Fitting a nanobody to a HicA family toxin

The surface this nanobody covers combines a hydrophobic stretch where a strand runs into a loop, a neighboring patch of strands and loops, and the end of a helix. It belongs to the target, a HicA family toxin from a type II toxin-antitoxin system. All structures and binding effects here come from computation, not measurement.

Target sequence: MSEPLRAKSGELTADEILDILREGRRVIVEAEMLGGVHEVSLRHDGTTFYCDTPTTLHKHAEEEEMRNCIVKMGYAKDE

Starting nanobody: QVQLQESGGGLVQAGGSLRLSCAASGNTDGILDMGWYRQAPGKERELVAGINLLEVANYADSVKGRFTISRDNAKNTVYLQMNSLKPEDTAVYYCAVRARRSPRSTAKIIYWGQGTQVTVSS

Folding the sequences together gives this model.
């Protein structure tokens, strides 16, 4: 399987991230918050989109739900 | 243009508890995370706890197991439950909100509350 793509928040657009996920490749985002950084693993298993945080795995059935999460959380470059 | 309203500080005996609240108002759509910093006399302002929209939480080592951060997204309010308080927790506690500068910006800004004094007596 392909090696995960690593990116900082704001390096990739939401479309770019989703294109990579649809190819079956994981994206690891270095996300910022108060007090420092953490990693979030974004992936798609063919059926479900996943946002795997240090504390909780979030699942999205639809691509638009995943897009909204990526945008809301600031993982993607703003349009 | 985010306004922060803090409450819950005060004087408490060692071993006691306090609960801080901070409500955000104004242009809240860009809020990414909320939290608390503190500053004691002669020391630098330090993170106490932060929490984001997915409820990933970050704590200073000195407060882990004693303090709990939570948020109510519907009210744009962050809470800090402080248990087993020690004299070294004495500080001004500042609410902090990290938000996008504007809807299309990758730039972030931190808004600060006015601060609330927490004093823990021995």
């Amino acid at each position: 399987m392909s090696e995960p793509l690593r990116a900082k928040s704001g390096e990739l657009t939401a479309d770019e991230i989703l294109d990579i996920l649809r190819e079956g490749r994981r994206v690891i985002v270095e996300a910022e918050m108060l007090g420092g950084v953490h990693e979030v693993s974004l992936r798609h298993d063919g059926t479900t989109f996943y946002c795997d945080t240090p504390t909780t795995l979030h699942k999205h059935a639809e691509e638009e739900e995943m897009r909204n999460c990526i945008v809301k959380m600031g993982y993607a470059k703003d349009e | 243009q985010v306004q922060l309203q803090e409450s819950g500080g005060g004087l408490v005996q060692a071993g006691g508890s306090l609960r801080l609240s901070c409500a955000a108002s104004g242009n809240t759509d860009g809020i990414l995370d909320m939290g608390w910093y503190r500053q004691a006399p002669g020391k630098e302002r330090e993170l106490v706890a932060g929490i984001n929209l997915l409820e990933v939480a970050n704590y200073a080592d000195s407060v882990k197991g004693r303090f709990t951060i939570s948020r109510d997204n519907a009210k744009n309010t962050v809470y800090l439950q402080m248990n087993s308080l020690k004299p070294e927790d004495t500080a001004v506690y500042y609410c902090a909100v990290r938000a996008r500068r504007s809807p299309r910006s990758t730039a972030k800004i931190i808004y600060w509350g006015q601060g609330t004094q927490v004093t823990v007596s021995s």

Numbering runs sequentially along each chain, not by an antibody scheme. At the start, the binder's Asp33, Tyr37, Leu47, Asn58 and Arg98 gather around the target's Met33 and Leu34. Its CDR2 loop lies across the target's Thr53, His58 and Met73, while Arg100 in CDR3 hydrogen-bonds to the backbone of target Val71 and Lys72. Each mutant edits the binder and is compared with the baseline, the best design so far.

With arginine 104 to glycine and isoleucine 110 to valine, the binder is predicted to bind just as before. Both CDR3 positions sit at the fringe. Arg104 only brushes the target's Asp78 and Glu79, and glycine stays near Asp78, while valine gives up a faint touch on target Leu34. There seems to be little to lose here.

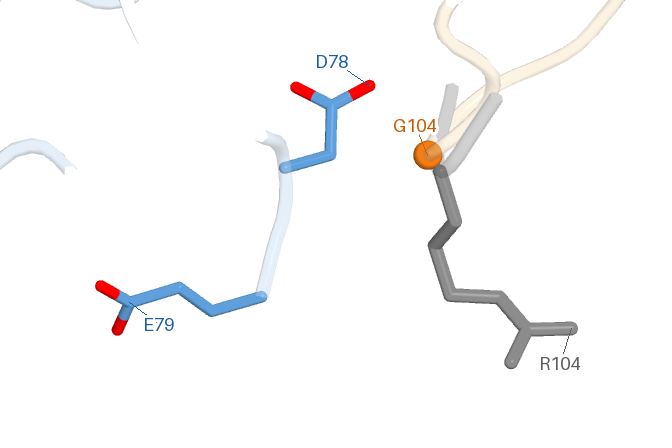
Arginine 104 to glycine near target Asp78 and Glu79, with the old side chain gray, the new one orange and target residues blue. Here and below, any dashes link polar atoms that lie close in one sampled model; the text goes by what most predictions agree on, which may be fewer bonds.

For glycine 50 to isoleucine and glutamate 55 to valine, both in CDR2, the model expects binding to fall sharply. The original residues graze the target's Met33 and Thr55, respectively. The mutant has no reliable pose, so its contacts cannot be read. Crowding where glycine had no side chain is one possibility.

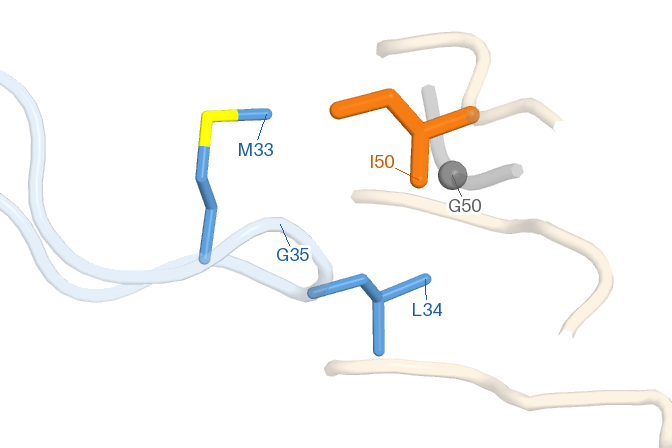
Glycine 50 to isoleucine, with target Met33, Leu34 and Gly35.

The binder with alanine 107 to tyrosine and isoleucine 110 to valine is a predicted match for the baseline. Neither residue at 107 makes steady contact, and valine again slips away from target Leu34. The backbone of binder Thr106 gains a hydrogen bond to target Asp78, with no evident net benefit.

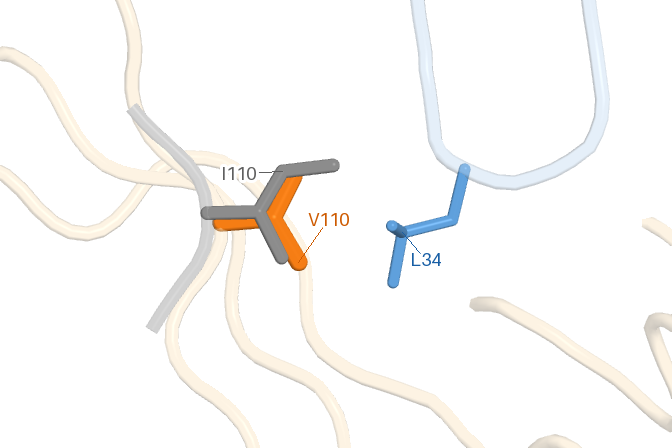
Isoleucine 110 to valine beside target Leu34.

Binding after arginine 98 to lysine and threonine 106 to alanine is reduced, the prediction says. Position 106 stays loosely near target Asp78. Lysine still rests on target Leu34, but loses arginine's packing and backbone hydrogen bond at target Glu32. Positive charge alone may not replace arginine's reach and branched hydrogen-bonding tip.

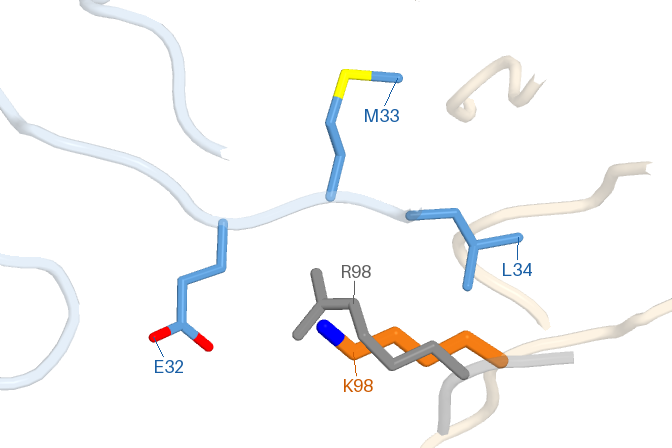
Arginine 98 to lysine, with target Glu32, Met33 and Leu34.

The mutant with isoleucine 51 to methionine and leucine 54 to threonine shows unchanged predicted binding. Position 51 still only skims target Met33. Threonine keeps leucine's contacts with target Thr53, His58 and Met73, and its backbone bonds to Thr55. This patch apparently accepts a small polar residue.

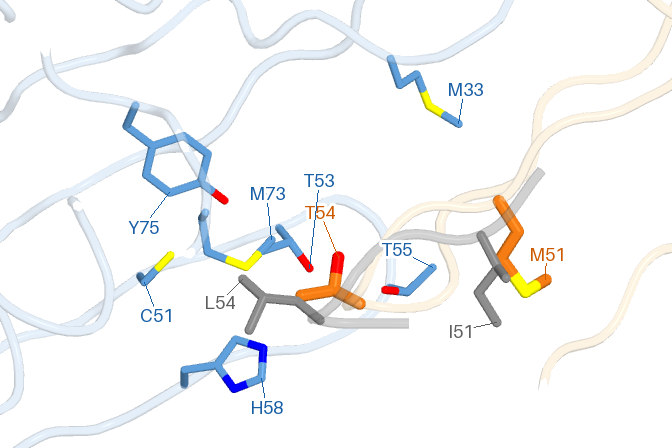
Leucine 54 to threonine and isoleucine 51 to methionine, with target Met33, Thr53, Thr55, His58 and Met73.

With aspartate 33 to threonine and arginine 98 to leucine, the binder is predicted to bind less avidly. Position 33, in CDR1, shifts from target Met33 to Leu34. Leu98 lies against target Glu32, Met33 and Leu34 but cannot donate arginine's hydrogen bond. Binder Asn58 and Arg100 each lose a bond to the target backbone too, and a new salt bridge from binder Lys108 to Glu32 seems not to compensate.

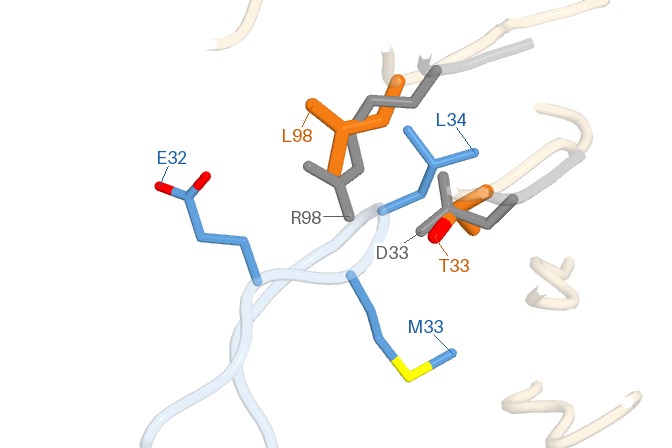
Arginine 98 to leucine and aspartate 33 to threonine, with target Glu32, Met33 and Leu34.

For leucine 54 to tryptophan and arginine 104 to leucine, the model expects binding to fall. Tryptophan keeps the old contacts and extends to the target's Cys51 and Cys69, while binder Val56 leaves target Thr53. Position 104 remains peripheral and has already tolerated glycine, so the bulky ring is the likelier cause.

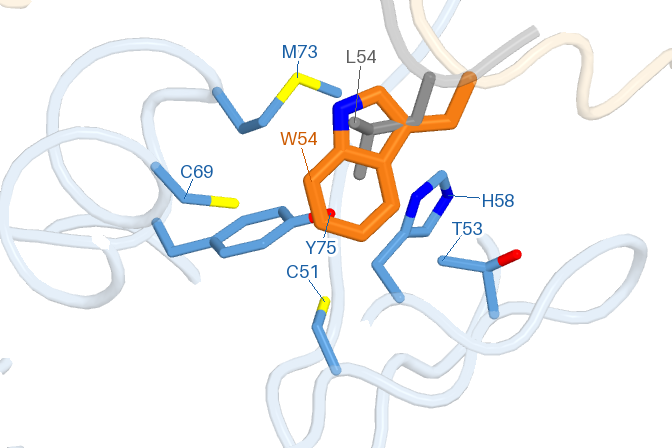
Leucine 54 to tryptophan among target Cys51, Thr53, His58, Cys69 and Met73.

The binder with leucine 54 to arginine and threonine 106 to arginine is predicted to be stronger than the baseline. Arg54 gives up target Thr53 but keeps His58 and Met73, adding a hydrogen bond to His58 and a backbone bond to Thr55. Arg106 settles against target Asp78, despite the like charge of nearby Lys77, and binder Lys108 forms a salt bridge with Asp78. Either site could supply the gain. Both edits enter the baseline.

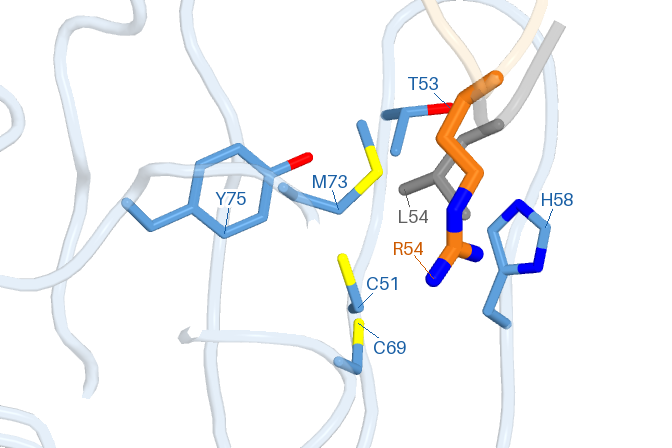
Leucine 54 to arginine, with target Thr53, His58 and Met73.

Predicted binding after leucine 32 to tryptophan and arginine 100 to glutamine is greatly reduced. Trp32 leans on target Gly74, which leucine only grazed. In this baseline, Arg100 bonds to the backbone of target Val71 and pairs with Asp78, whereas the shorter, neutral glutamine holds neither. The binder's Lys108 bridge goes too, so lost charge pairing is a plausible explanation.

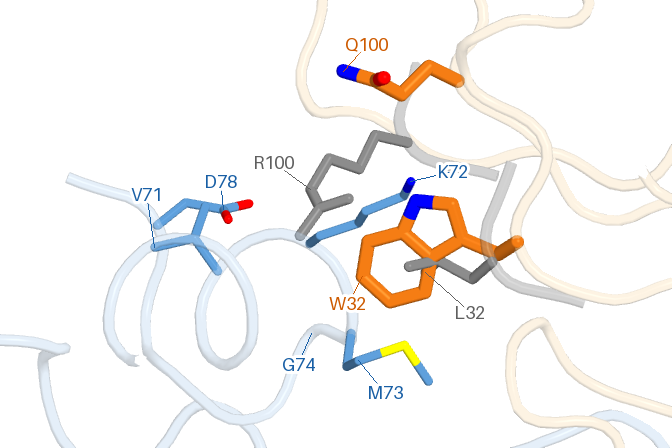
Arginine 100 to glutamine and leucine 32 to tryptophan, with target Val71, Gly74 and Asp78.

The mutant with arginine 54 to histidine and serine 105 to threonine shows improved predicted binding. Histidine drops arginine's hydrogen bonds but regains target Thr53 alongside His58 and Met73. Position 105 stays at the margin of target Asp78. A compact polar ring may fit this patch better, though its effect is not isolated. The baseline takes both edits.

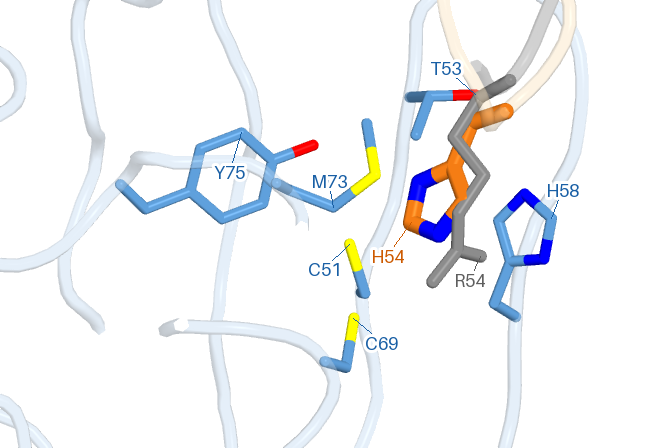
Arginine 54 to histidine, with target Thr53, His58 and Met73.

With asparagine 52 to aspartate and asparagine 58 to aspartate, the binder is expected to bind as avidly as before. Position 52 stays on target Met73. Asp58, lacking asparagine's amide donor, loses the bond to the backbone of target Leu34 and loosens from Met33 and Gly35. Binder His54 meanwhile reaches target Tyr75, perhaps offsetting the loss. Neither edit is kept.

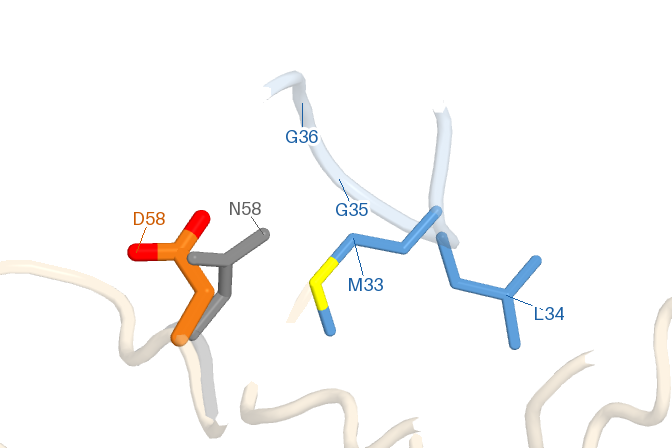
Asparagine 58 to aspartate beside target Met33, Leu34, Gly35 and Gly36.

For histidine 54 to leucine and alanine 107 to arginine, the model expects binding to drop. Position 107 again finds no steady partner. Leucine keeps target His58 and Met73 and bonds to His58 through its backbone, but leaves Thr53. The bridge from binder Lys108 to target Asp78 also disappears. Histidine looks like the better occupant.

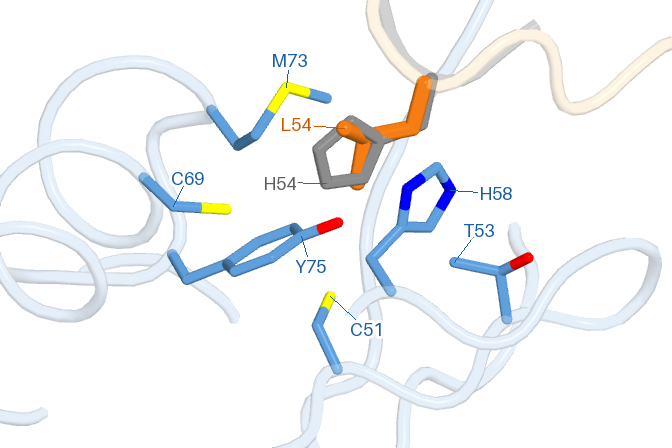
Histidine 54 to leucine, with target Thr53, His58 and Met73.

The binder with leucine 32 to asparagine and histidine 54 to leucine is predicted to be far weaker than the baseline. Leu54 again leaves target Thr53, this time reaching Cys69, and Asn32 only skirts target Lys72 and Met73. Binder Arg100 loses its bond to target Val71, and Lys108 its bridge. The steeper fall hints that Leu32 matters more than its light contacts suggest, perhaps by supporting neighboring loops.

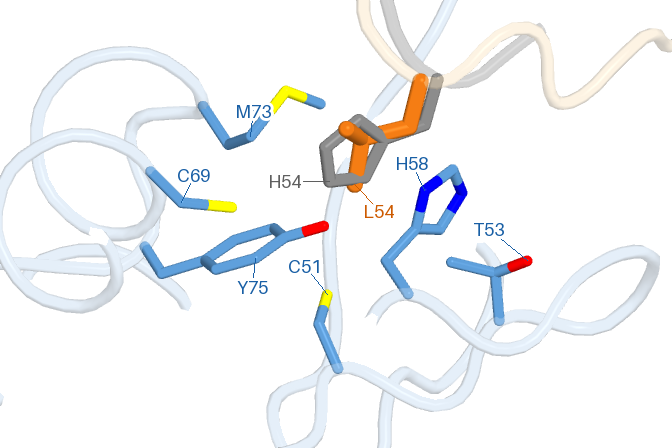
Histidine 54 to leucine among target Thr53, His58, Cys69 and Met73.

Binding after asparagine 52 to aspartate and alanine 57 to arginine is improved, at least in prediction. Asp52 sits on target Met73 as asparagine did, and Arg57 has no steady contact where alanine brushed target Met33. Binder His54 gains target Tyr75, as it did in the earlier Asp52 mutant. That mutant only tied, so these contacts do not fully explain the gain. Both edits join the baseline.

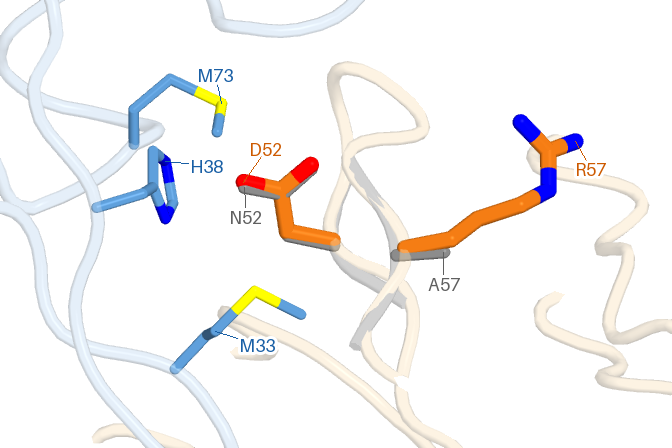
Asparagine 52 to aspartate and alanine 57 to arginine, with target Met33, His38 and Met73.

The mutant with glycine 50 to glutamate and arginine 106 to histidine shows reduced predicted binding. Glutamate bonds to the target backbone at Leu34, Gly35 and Gly36, but binder Leu47, Asp52 and Asn58 lose their packing on target Leu34, Met73 and Met33, respectively. His106 also loosens from target Asp78. A side chain at 50 may displace its neighbors, costing more than its new bonds return.

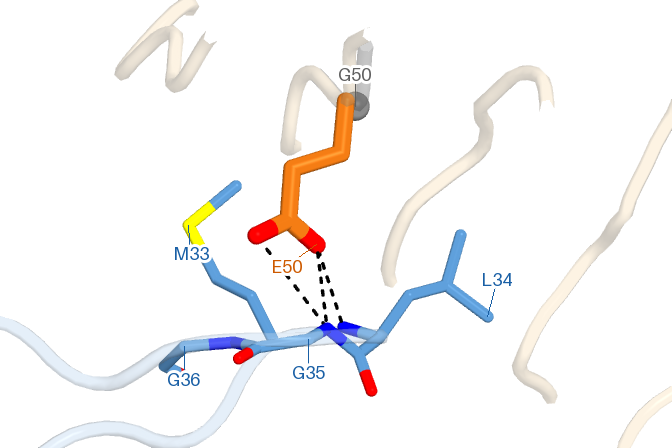
Glycine 50 to glutamate beside target Met33, Leu34, Gly35 and Gly36.

With aspartate 29 to serine and aspartate 52 to threonine, the binder is predicted to bind less tightly. Serine loses a glancing contact with target Lys72, and Thr52 moves from target Met73 to Met33. Binder His54 lets go of target Tyr75, and binder Tyr37 of Leu34. Asp52 may help position CDR2, though removing a negative charge near Lys72 could also matter.

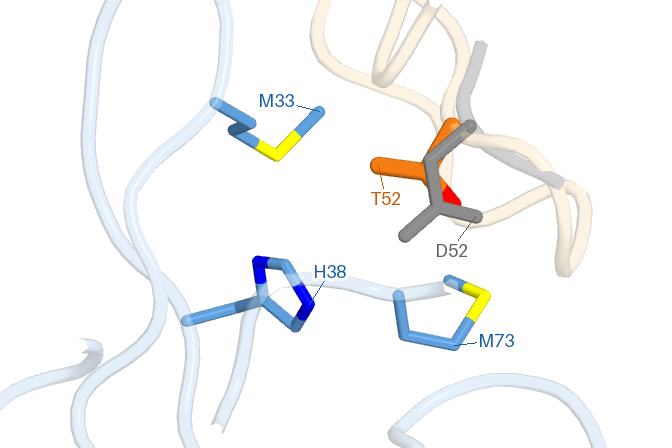
Aspartate 52 to threonine, with target Met33, His38 and Met73.

For aspartate 29 to glutamate and histidine 54 to tyrosine, the model expects binding to decline. Glutamate keeps the charge but loses touch with target Lys72. Tyrosine reaches target Cys51 and Cys69, as tryptophan did, while giving up histidine's packing and hydrogen bond with Tyr75. Again, a larger ring seems a poor trade.

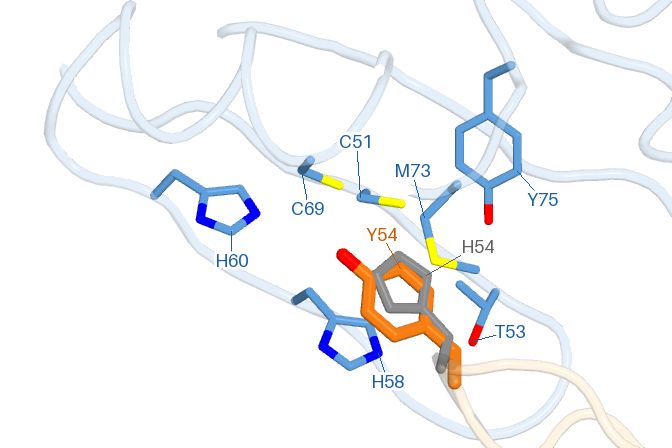
Histidine 54 to tyrosine among target Cys51, Thr53, His58, Cys69, Met73 and Tyr75.

The binder with histidine 54 to leucine and arginine 98 to leucine is predicted to be much weaker than the baseline. Leu54 touches target Tyr75 but cannot form histidine's hydrogen bond, and it leaves Thr53. Leu98 keeps only target Leu34, abandoning Glu32, and binder Lys108 loses its bridge to target Asp78. Removing polar anchors from two separate patches probably compounds the damage.

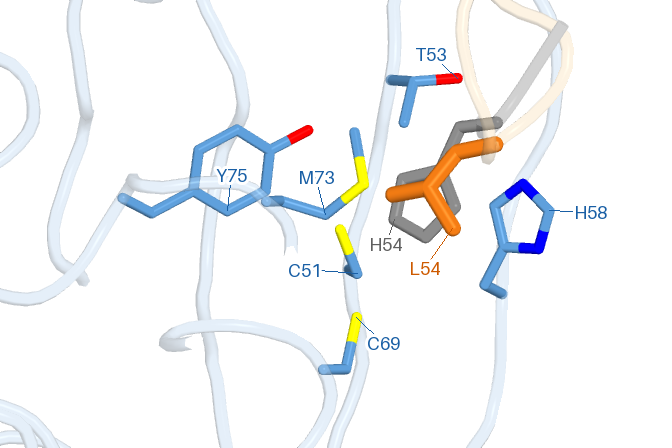
Histidine 54 to leucine, with target Thr53, His58, Met73 and Tyr75.

The best design overall carries Asp52, His54, Arg57, Thr105 and Arg106. Its modelled interface is confident, and its predicted binding is far better than that of the starting nanobody.

Final sequence: QVQLQESGGGLVQAGGSLRLSCAASGNTDGILDMGWYRQAPGKERELVAGIDLHEVRNYADSVKGRFTISRDNAKNTVYLQMNSLKPEDTAVYYCAVRARRSPRTRAKIIYWGQGTQVTVSS

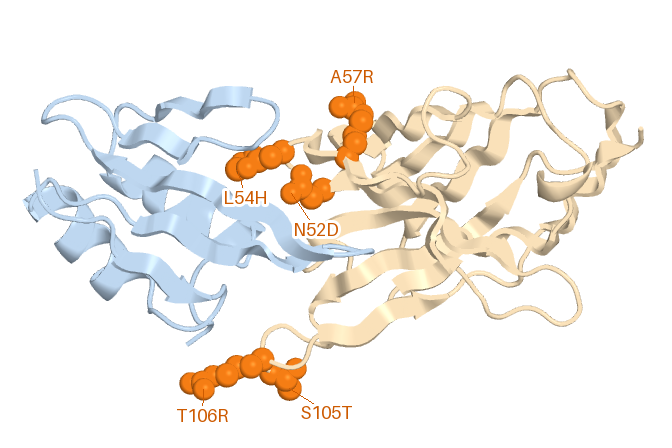
The final complex, with the target pale blue, the binder pale orange and side chains that differ from the start as orange spheres.

The predictions favor hydrophobic cover edged with well-placed polar groups. Around the target's Met33 and Leu34, that means packing from binder Tyr37, Leu47, Val56 and Ile110, with Asp33, Asn58 and Arg98 bonding to exposed backbone. Over target Met73, they favor binder Asp52 and Leu53 beside a compact polar ring, His54, which also meets target Thr53, His58 and Tyr75. Toward target Asp78, they favor long positive side chains at binder positions 100, 106 and 108.

They disfavor adding a side chain at binder position 50, replacing Arg98 or Arg100, or putting leucine or a large aromatic ring in place of His54, and they suggest leaving Leu32 alone. Because edits came in pairs, each preference is an inference. The recurring lesson is that extra contacts count for little when existing ones are lost to make them.